Researcher: The target is Large ribosomal subunit protein uL11 C-terminal domain-containing protein.

Target sequence: MPKPWTSHLIRDALGVKKCNGSMEAATEDLPLEKAIEVAKKKHGEGHLTGADLKAQTREVIGTCVSMRVKIDGHWANEALAIISKGDWDERFV

Starting binder: SAINDMLVFVRIGILDLQHGDSAAPYVGALLEMRHIHREEGAPERLLDLIMEVRETFRRVAALPPSRRDEGIRILRRMERRLERA

A model of the two together, with the target as the first chain:
Amino acid sequence: MPKPWTSHLIRDALGVKKCNGSMEAATEDLPLEKAIEVAKKKHGEGHLTGADLKAQTREVIGTCVSMRVKIDGHWANEALAIISKGDWDERFV
Amino acid sequence: SAINDMLVFVRIGILDLQHGDSAAPYVGALLEMRHIHREEGAPERLLDLIMEVRETFRRVAALPPSRRDEGIRILRRMERRLERA
Repeated sequence: MPKPWTSHLIRDALGVKKCNGSMEAATEDLPLEKAIEVAKKKHGEGHLTGADLKAQTREVIGTCVSMRVKIDGHWANEALAIISKGDWDERFV
Repeated sequence: SAINDMLVFVRIGILDLQHGDSAAPYVGALLEMRHIHREEGAPERLLDLIMEVRETFRRVAALPPSRRDEGIRILRRMERRLERA
């Protein structure tokens, strides 16, 4: 079975794959709700092991750090810190 | 750089542990980091270091909540190592 890389799902959510003969057409900002959708999709496929949606979404946002993709206008590491503080808890539905 | 990316994860892992959260999400994210840096042509030594950091996170994630302070000490040791790299 092919490995479903989170980075590919993130690029799909940003629409970059569709734009590119060049991968350079980067959208650098992923709405949190889109990151949550990626987490739900990967979890439904059995490829995330996080205990809850918040933890599963952290794994996706962690991948955004490596991809240089922002979350809701924040650098991904800042978004992770916001989540850790509980500031976005109501958004994980 | 990959070193800076690993430092980001180590530092946020420490923060998450301090808030009573697990290091487990970053085990998967570190595998993705290796994939991304490999596609960017990172040298094998750097890819191996990413996997070593991942194994450190796996070990920390396996600790029970009562040993959270030990997990933080492990991650701070990795932090110092990466800062010297």

All structures and binding effects here are model predictions, so experiments might show something different.

What happens to the binder with serine in place of Glu32 and arginine in place of Glu55?

Modeller: Computed binding goes up, and this design becomes the template for further edits. Glu32 contacts the target's Trp5, Thr6, Ser7 and Thr63 and forms a salt bridge with its Lys42. Serine keeps only Thr63, while binder position 55 makes no lasting contact either way. Lost contacts don't explain a gain, and neither edit can be credited alone.

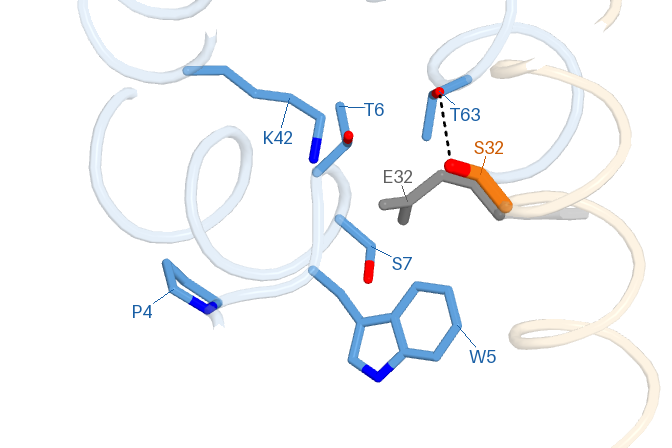
Serine (orange) in place of Glu32 (gray), with target residues in blue, including Trp5, Thr6, Lys42 and Thr63. Here and below, any dashes link polar atoms that lie close in one sampled model; some don't hold up in repeat predictions, and the text doesn't count them.

Researcher: What about asparagine in place of His19, with aspartate in place of Ser32?

Modeller: That ranks lower, so the template stays. Aspartate hydrogen-bonds to target Thr6 and Thr63, Asn19 only grazes target Ser84, and binder Leu15 loses its contact with that serine. Burying a charge at position 32 may cost more than the hydrogen bonds repay.

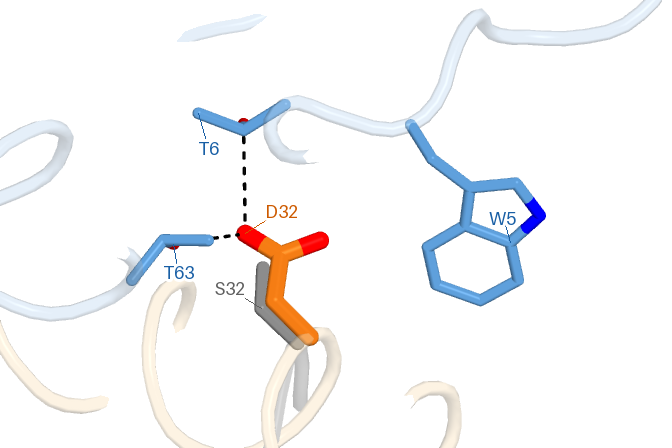
Aspartate in place of Ser32, beside target Trp5, Thr6 and Thr63.

Researcher: And valine in place of Ala29, with isoleucine in place of Met33?

Modeller: The ranking is about level, and neither is kept. Valine adds target Glu59 to alanine's contact with Gly62, and isoleucine rests on target Ser66 as methionine does. Binder Asp5 gains contacts while Pro25, Tyr26 and Leu31 lose some, so the changes may cancel.

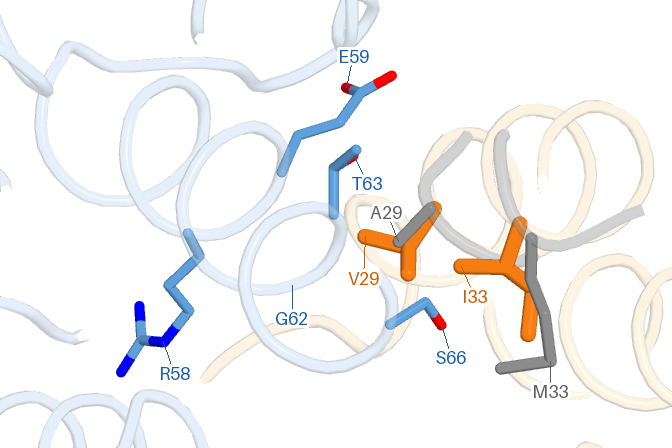
Valine in place of Ala29 and isoleucine in place of Met33, near target Glu59, Gly62 and Ser66.

Researcher: How does lysine in place of Ile12 fare?

Modeller: Computed binding goes down. Isoleucine lies against target Leu80 and Ala81, whereas lysine meets Asn77. The binder shifts, breaking the salt bridge from its Asp5 to target Arg68. That nonpolar patch probably suits a charged side chain poorly.

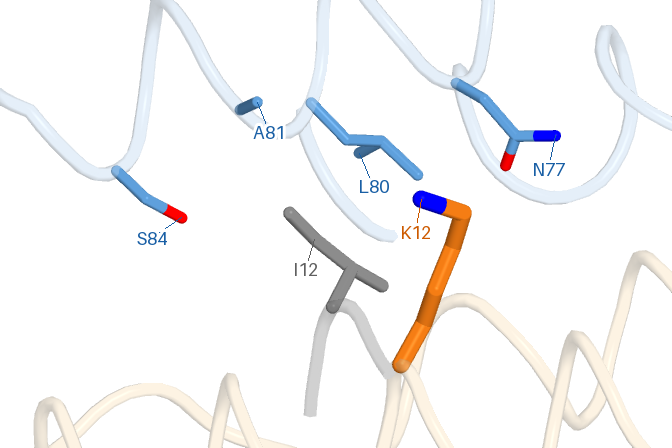
Lysine in place of Ile12, with target Asn77, Leu80 and Ala81.

Researcher: Isoleucine in place of Pro25?

Modeller: This design ranks far lower. Proline fits against target Ala55, Arg58 and Glu59. Isoleucine misses Glu59, and binder Ile12, Leu15 and Tyr26 lose contacts at the target's Leu80 and Ala81 patch. The compact ring may help seat both binding helices.

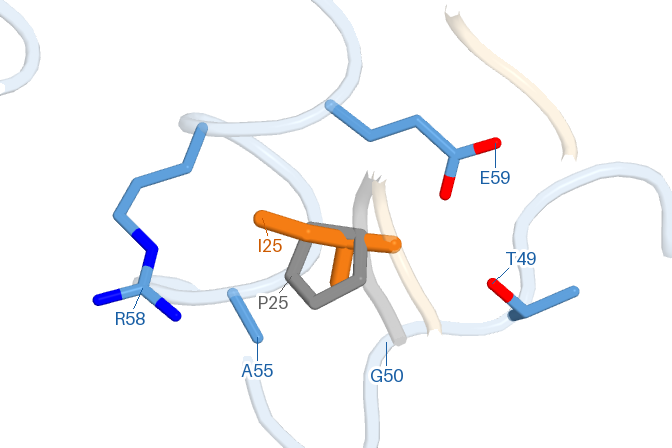
Isoleucine in place of Pro25, beside target Ala55, Arg58 and Glu59.

Researcher: What does arginine in place of Asn4 do?

Modeller: Computed binding is essentially unchanged, and the template keeps Asn4. Neither side chain engages the target steadily from this spot on the first helix.

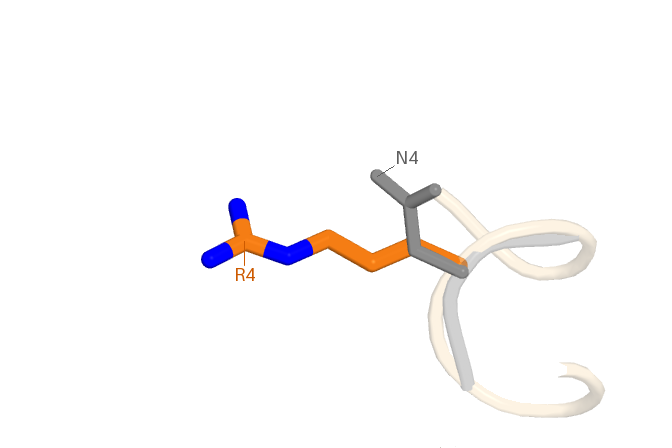
Arginine in place of Asn4, with no target residue close enough to draw.

Researcher: Threonine in place of Ser1, together with asparagine in place of Phe9?

Modeller: It ranks far lower, with no reliable placement on the target. In the template, Ser1 only brushes target Arg68, while Phe9 covers target Gly62 and Val65. Losing the ring is the likelier cause, since glycine leaves a helix surface open for a large nonpolar group.

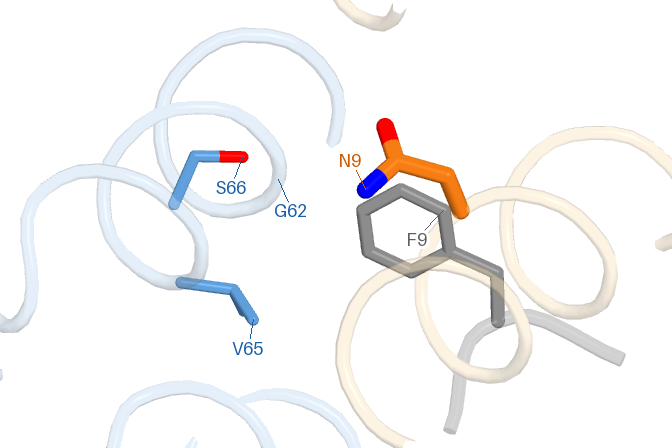
Asparagine in place of Phe9, with target Gly62, Val65 and Ser66.

Researcher: How about phenylalanine in place of Ile12 and alanine in place of Asp21?

Modeller: Computed binding goes down sharply, and where the binder sits becomes uncertain. Alanine cannot make the salt bridge from the binder's loop to target Arg58, and phenylalanine may crowd target Leu80 and Ala81. Either could be responsible.

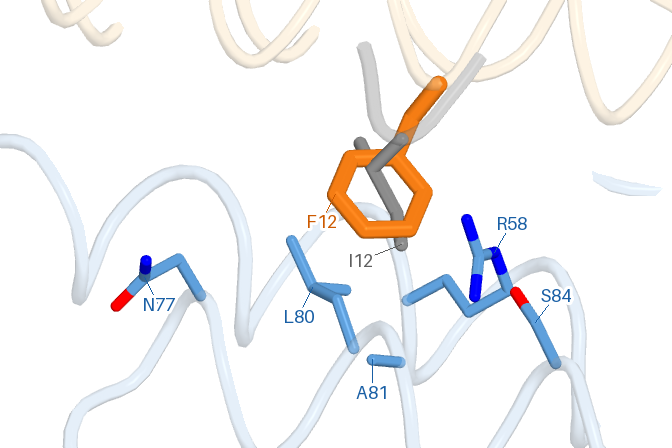
Phenylalanine in place of Ile12, with target Arg58, Leu80 and Ala81.

Researcher: And glutamate in place of Arg59?

Modeller: The design ranks about the same and is not carried forward. This position on the binder's third helix has no stable target contact with either charge.

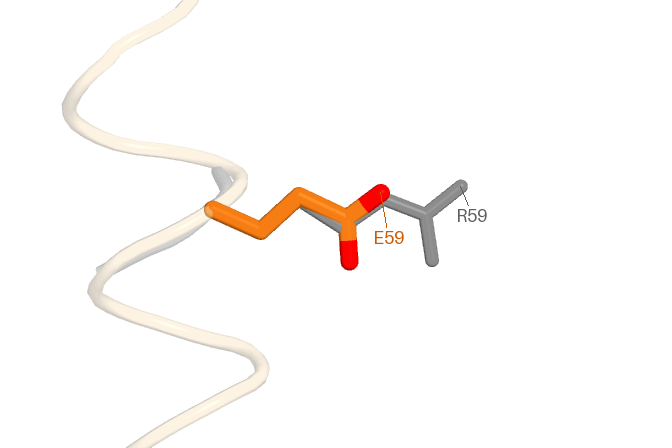
Glutamate in place of Arg59, with no target residue near enough to show.

Researcher: What follows from alanine in place of Pro25 and asparagine in place of Ser32?

Modeller: It ranks lower. Alanine only skims the target's Ala55, Arg58 and Glu59, where proline sits snugly. Asparagine adds contact with target Trp5 and hydrogen bonds to Thr6, but these apparently either fail to compensate or carry a cost of their own.

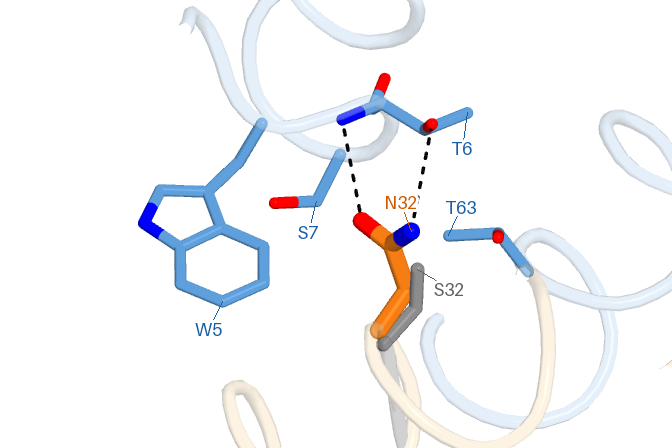
Asparagine in place of Ser32, near target Trp5, Thr6 and Thr63.

Researcher: Arginine in place of Glu44?

Modeller: This ranks higher and becomes the template. Neither residue holds a target contact from the third helix, and binder Ile36 loses touch with target Ser66, so the contacts leave the gain unexplained.

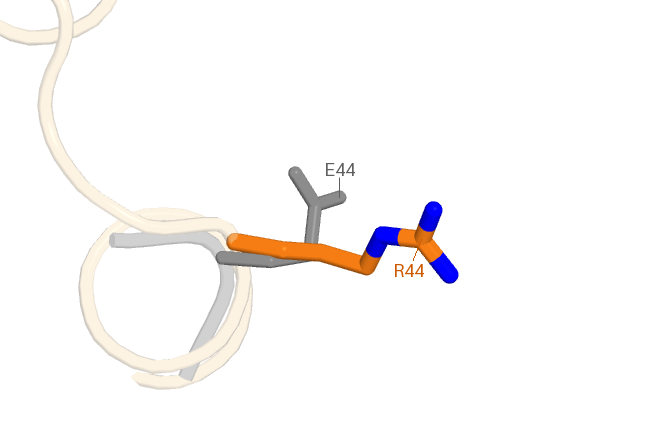
Arginine in place of Glu44, with no target residue within drawing range.

Researcher: What about leucine in place of Phe9, with aspartate in place of Gly28?

Modeller: Computed binding goes down. Leucine hardly reaches target Gly62 and Val65, which the ring covers, and aspartate brings a negative charge close to target Glu59. Looser packing and repulsion could both contribute.

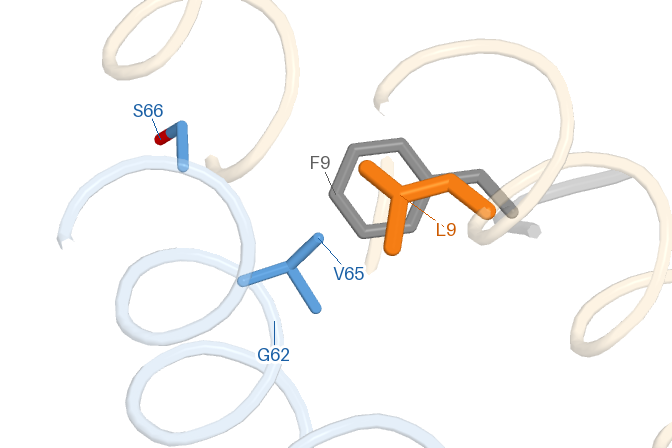
Leucine in place of Phe9, beside target Gly62, Val65 and Ser66.

Researcher: Tyrosine in place of Phe9, and phenylalanine in place of Tyr26?

Modeller: That design ranks far lower. Tyr9 retains the ring's contacts and adds hydrogen bonds to target Ser66 and the Gly62 backbone, while Phe26 still meets target Leu80. These contacts don't account for the drop, which could come from adding one hydroxyl or removing the other.

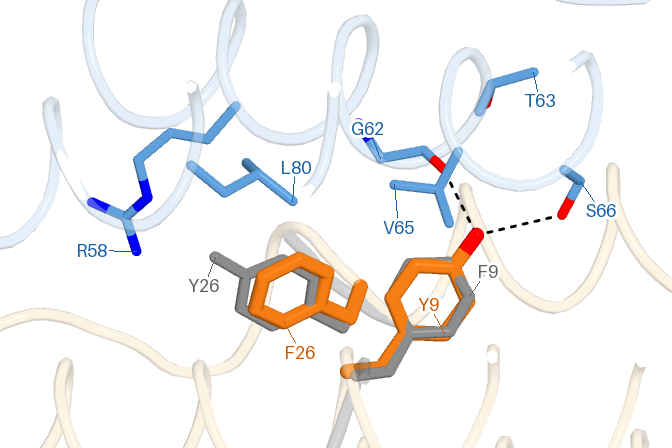
Tyrosine in place of Phe9 and phenylalanine in place of Tyr26, with target Gly62, Val65, Ser66 and Leu80.

Researcher: How does tyrosine in place of Ala29 fare alongside methionine in place of His35?

Modeller: Computed binding goes down steeply, leaving no dependable bound arrangement. Ala29 sits against target Gly62, where there is probably room for valine but not tyrosine. Replacing His35 also removes the ring that touches and hydrogen-bonds to target Trp5, so the cause may be shared.

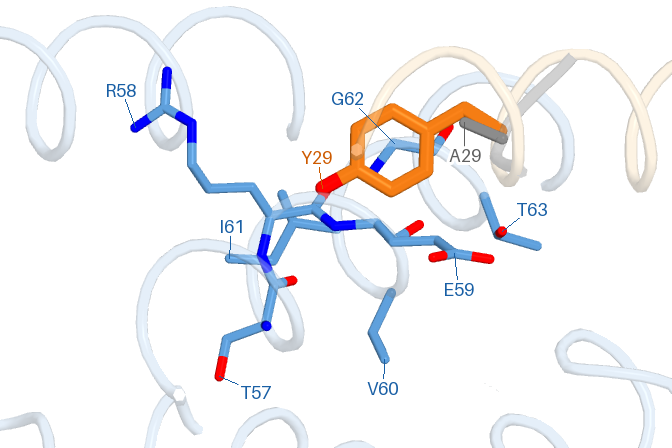
Tyrosine in place of Ala29, overlaid on the template's bound position, near target Glu59, Gly62 and Thr63.

Researcher: And asparagine in place of His19, with tyrosine in place of His37?

Modeller: Computed binding goes up, and both edits join the template. His19 only brushes target Ser84 and Lys85, whereas asparagine hydrogen-bonds to the Ser84 backbone. His37 has no steady partner, but the longer tyrosine reaches target Met23 and hydrogen-bonds to Arg68. Asn19 also appears in a lower-ranking design, which points toward Tyr37, though no design isolates either edit.

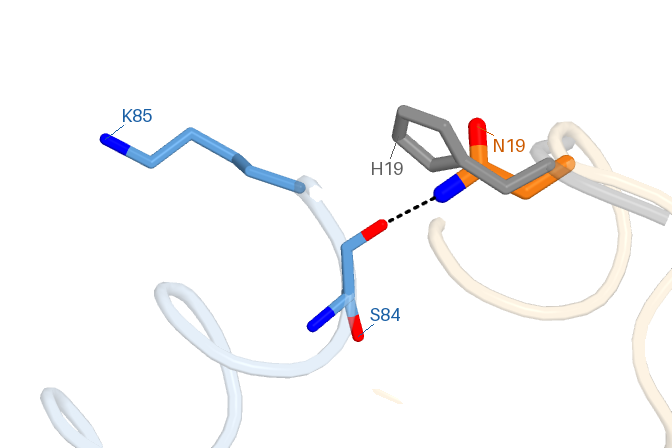
Asparagine in place of His19, beside target Ser84 and Lys85.

Researcher: Aspartate in place of Ile12, with glutamate in place of Asp16?

Modeller: It ranks far lower. Glu16 preserves the links to target Arg58 and Ser84, but Asp12 leaves target Leu80 and Ala81 to hydrogen-bond with Asn77. The binder shifts, and its Asp5 and Val8 come off target Val65. As with lysine, charge at position 12 is the likely problem.

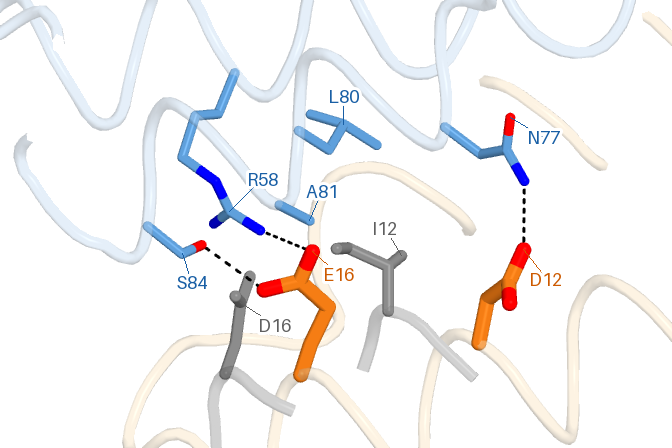
Aspartate in place of Ile12 and glutamate in place of Asp16, with target Arg58, Asn77, Leu80 and Ser84.

Researcher: What about serine in place of Tyr26 and proline in place of Ile36?

Modeller: Computed binding goes down a long way, and the binder cannot be placed with confidence. Serine is probably too short to replace tyrosine against target Leu80. Proline may distort the second helix where Ile36 meets target Ser7, Ser66 and Met67.

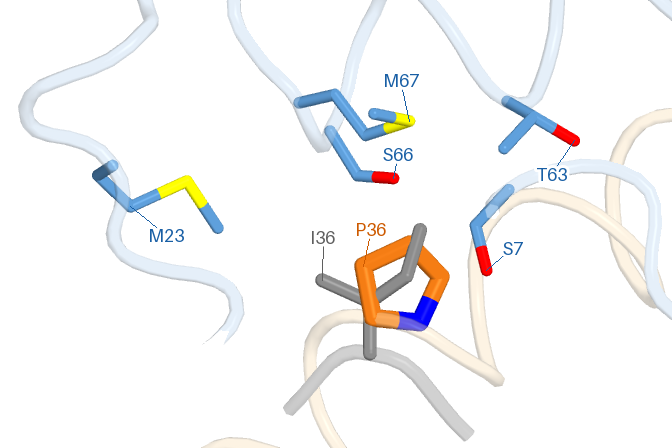
Proline in place of Ile36, with target Ser7, Ser66 and Met67.

Researcher: Which design comes out best overall?

Modeller: The template carrying Asn19, Ser32, Tyr37, Arg44 and Arg55. It ranks far higher than the starting binder, and its interface is confidently predicted.

Final sequence: SAINDMLVFVRIGILDLQNGDSAAPYVGALLSMRHIYREEGAPRRLLDLIMEVRRTFRRVAALPPSRRDEGIRILRRMERRLERA

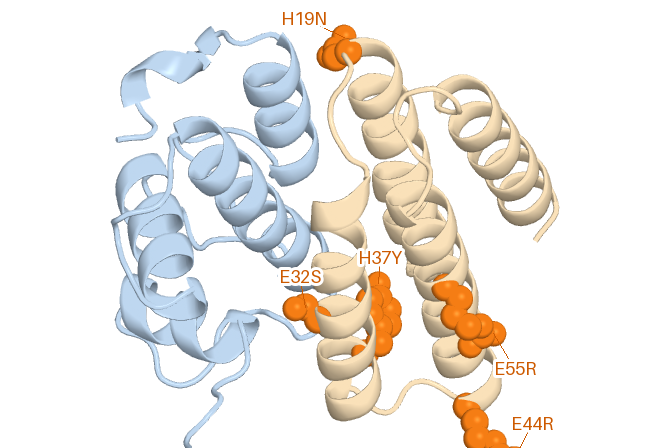
The final complex, with the target pale blue, the binder pale orange and side chains that differ from the start as orange spheres.

Researcher: So what does this target want from a binder?

Modeller: The predictions favor a closely fitted, largely nonpolar center: binder Phe9 on target Gly62 and Val65, and binder Ile12 and Tyr26 on the patch around target Leu80. Along the binder's second helix, they favor proline at 25, small residues at 29 and 32, and nonpolar Ile36, with His35 beside target Trp5.

Polar links surround that center. The binder's acidic Asp16 and Asp21 pair with target Arg58, its Asp5 and Tyr37 engage target Arg68, and its Asn19 reaches the backbone of target Ser84. Arginine at binder position 44 is also favored, for no reason the contacts reveal.

The predictions argue against charge at binder position 12 and against replacing Pro25. Less certainly, because the edits come in pairs, they discourage even similar substitutes for Phe9 or Tyr26, acidic residues at 28 or 32, a large ring at 29 and proline at 36. Extra hydrogen bonds alone do not ensure better computed binding.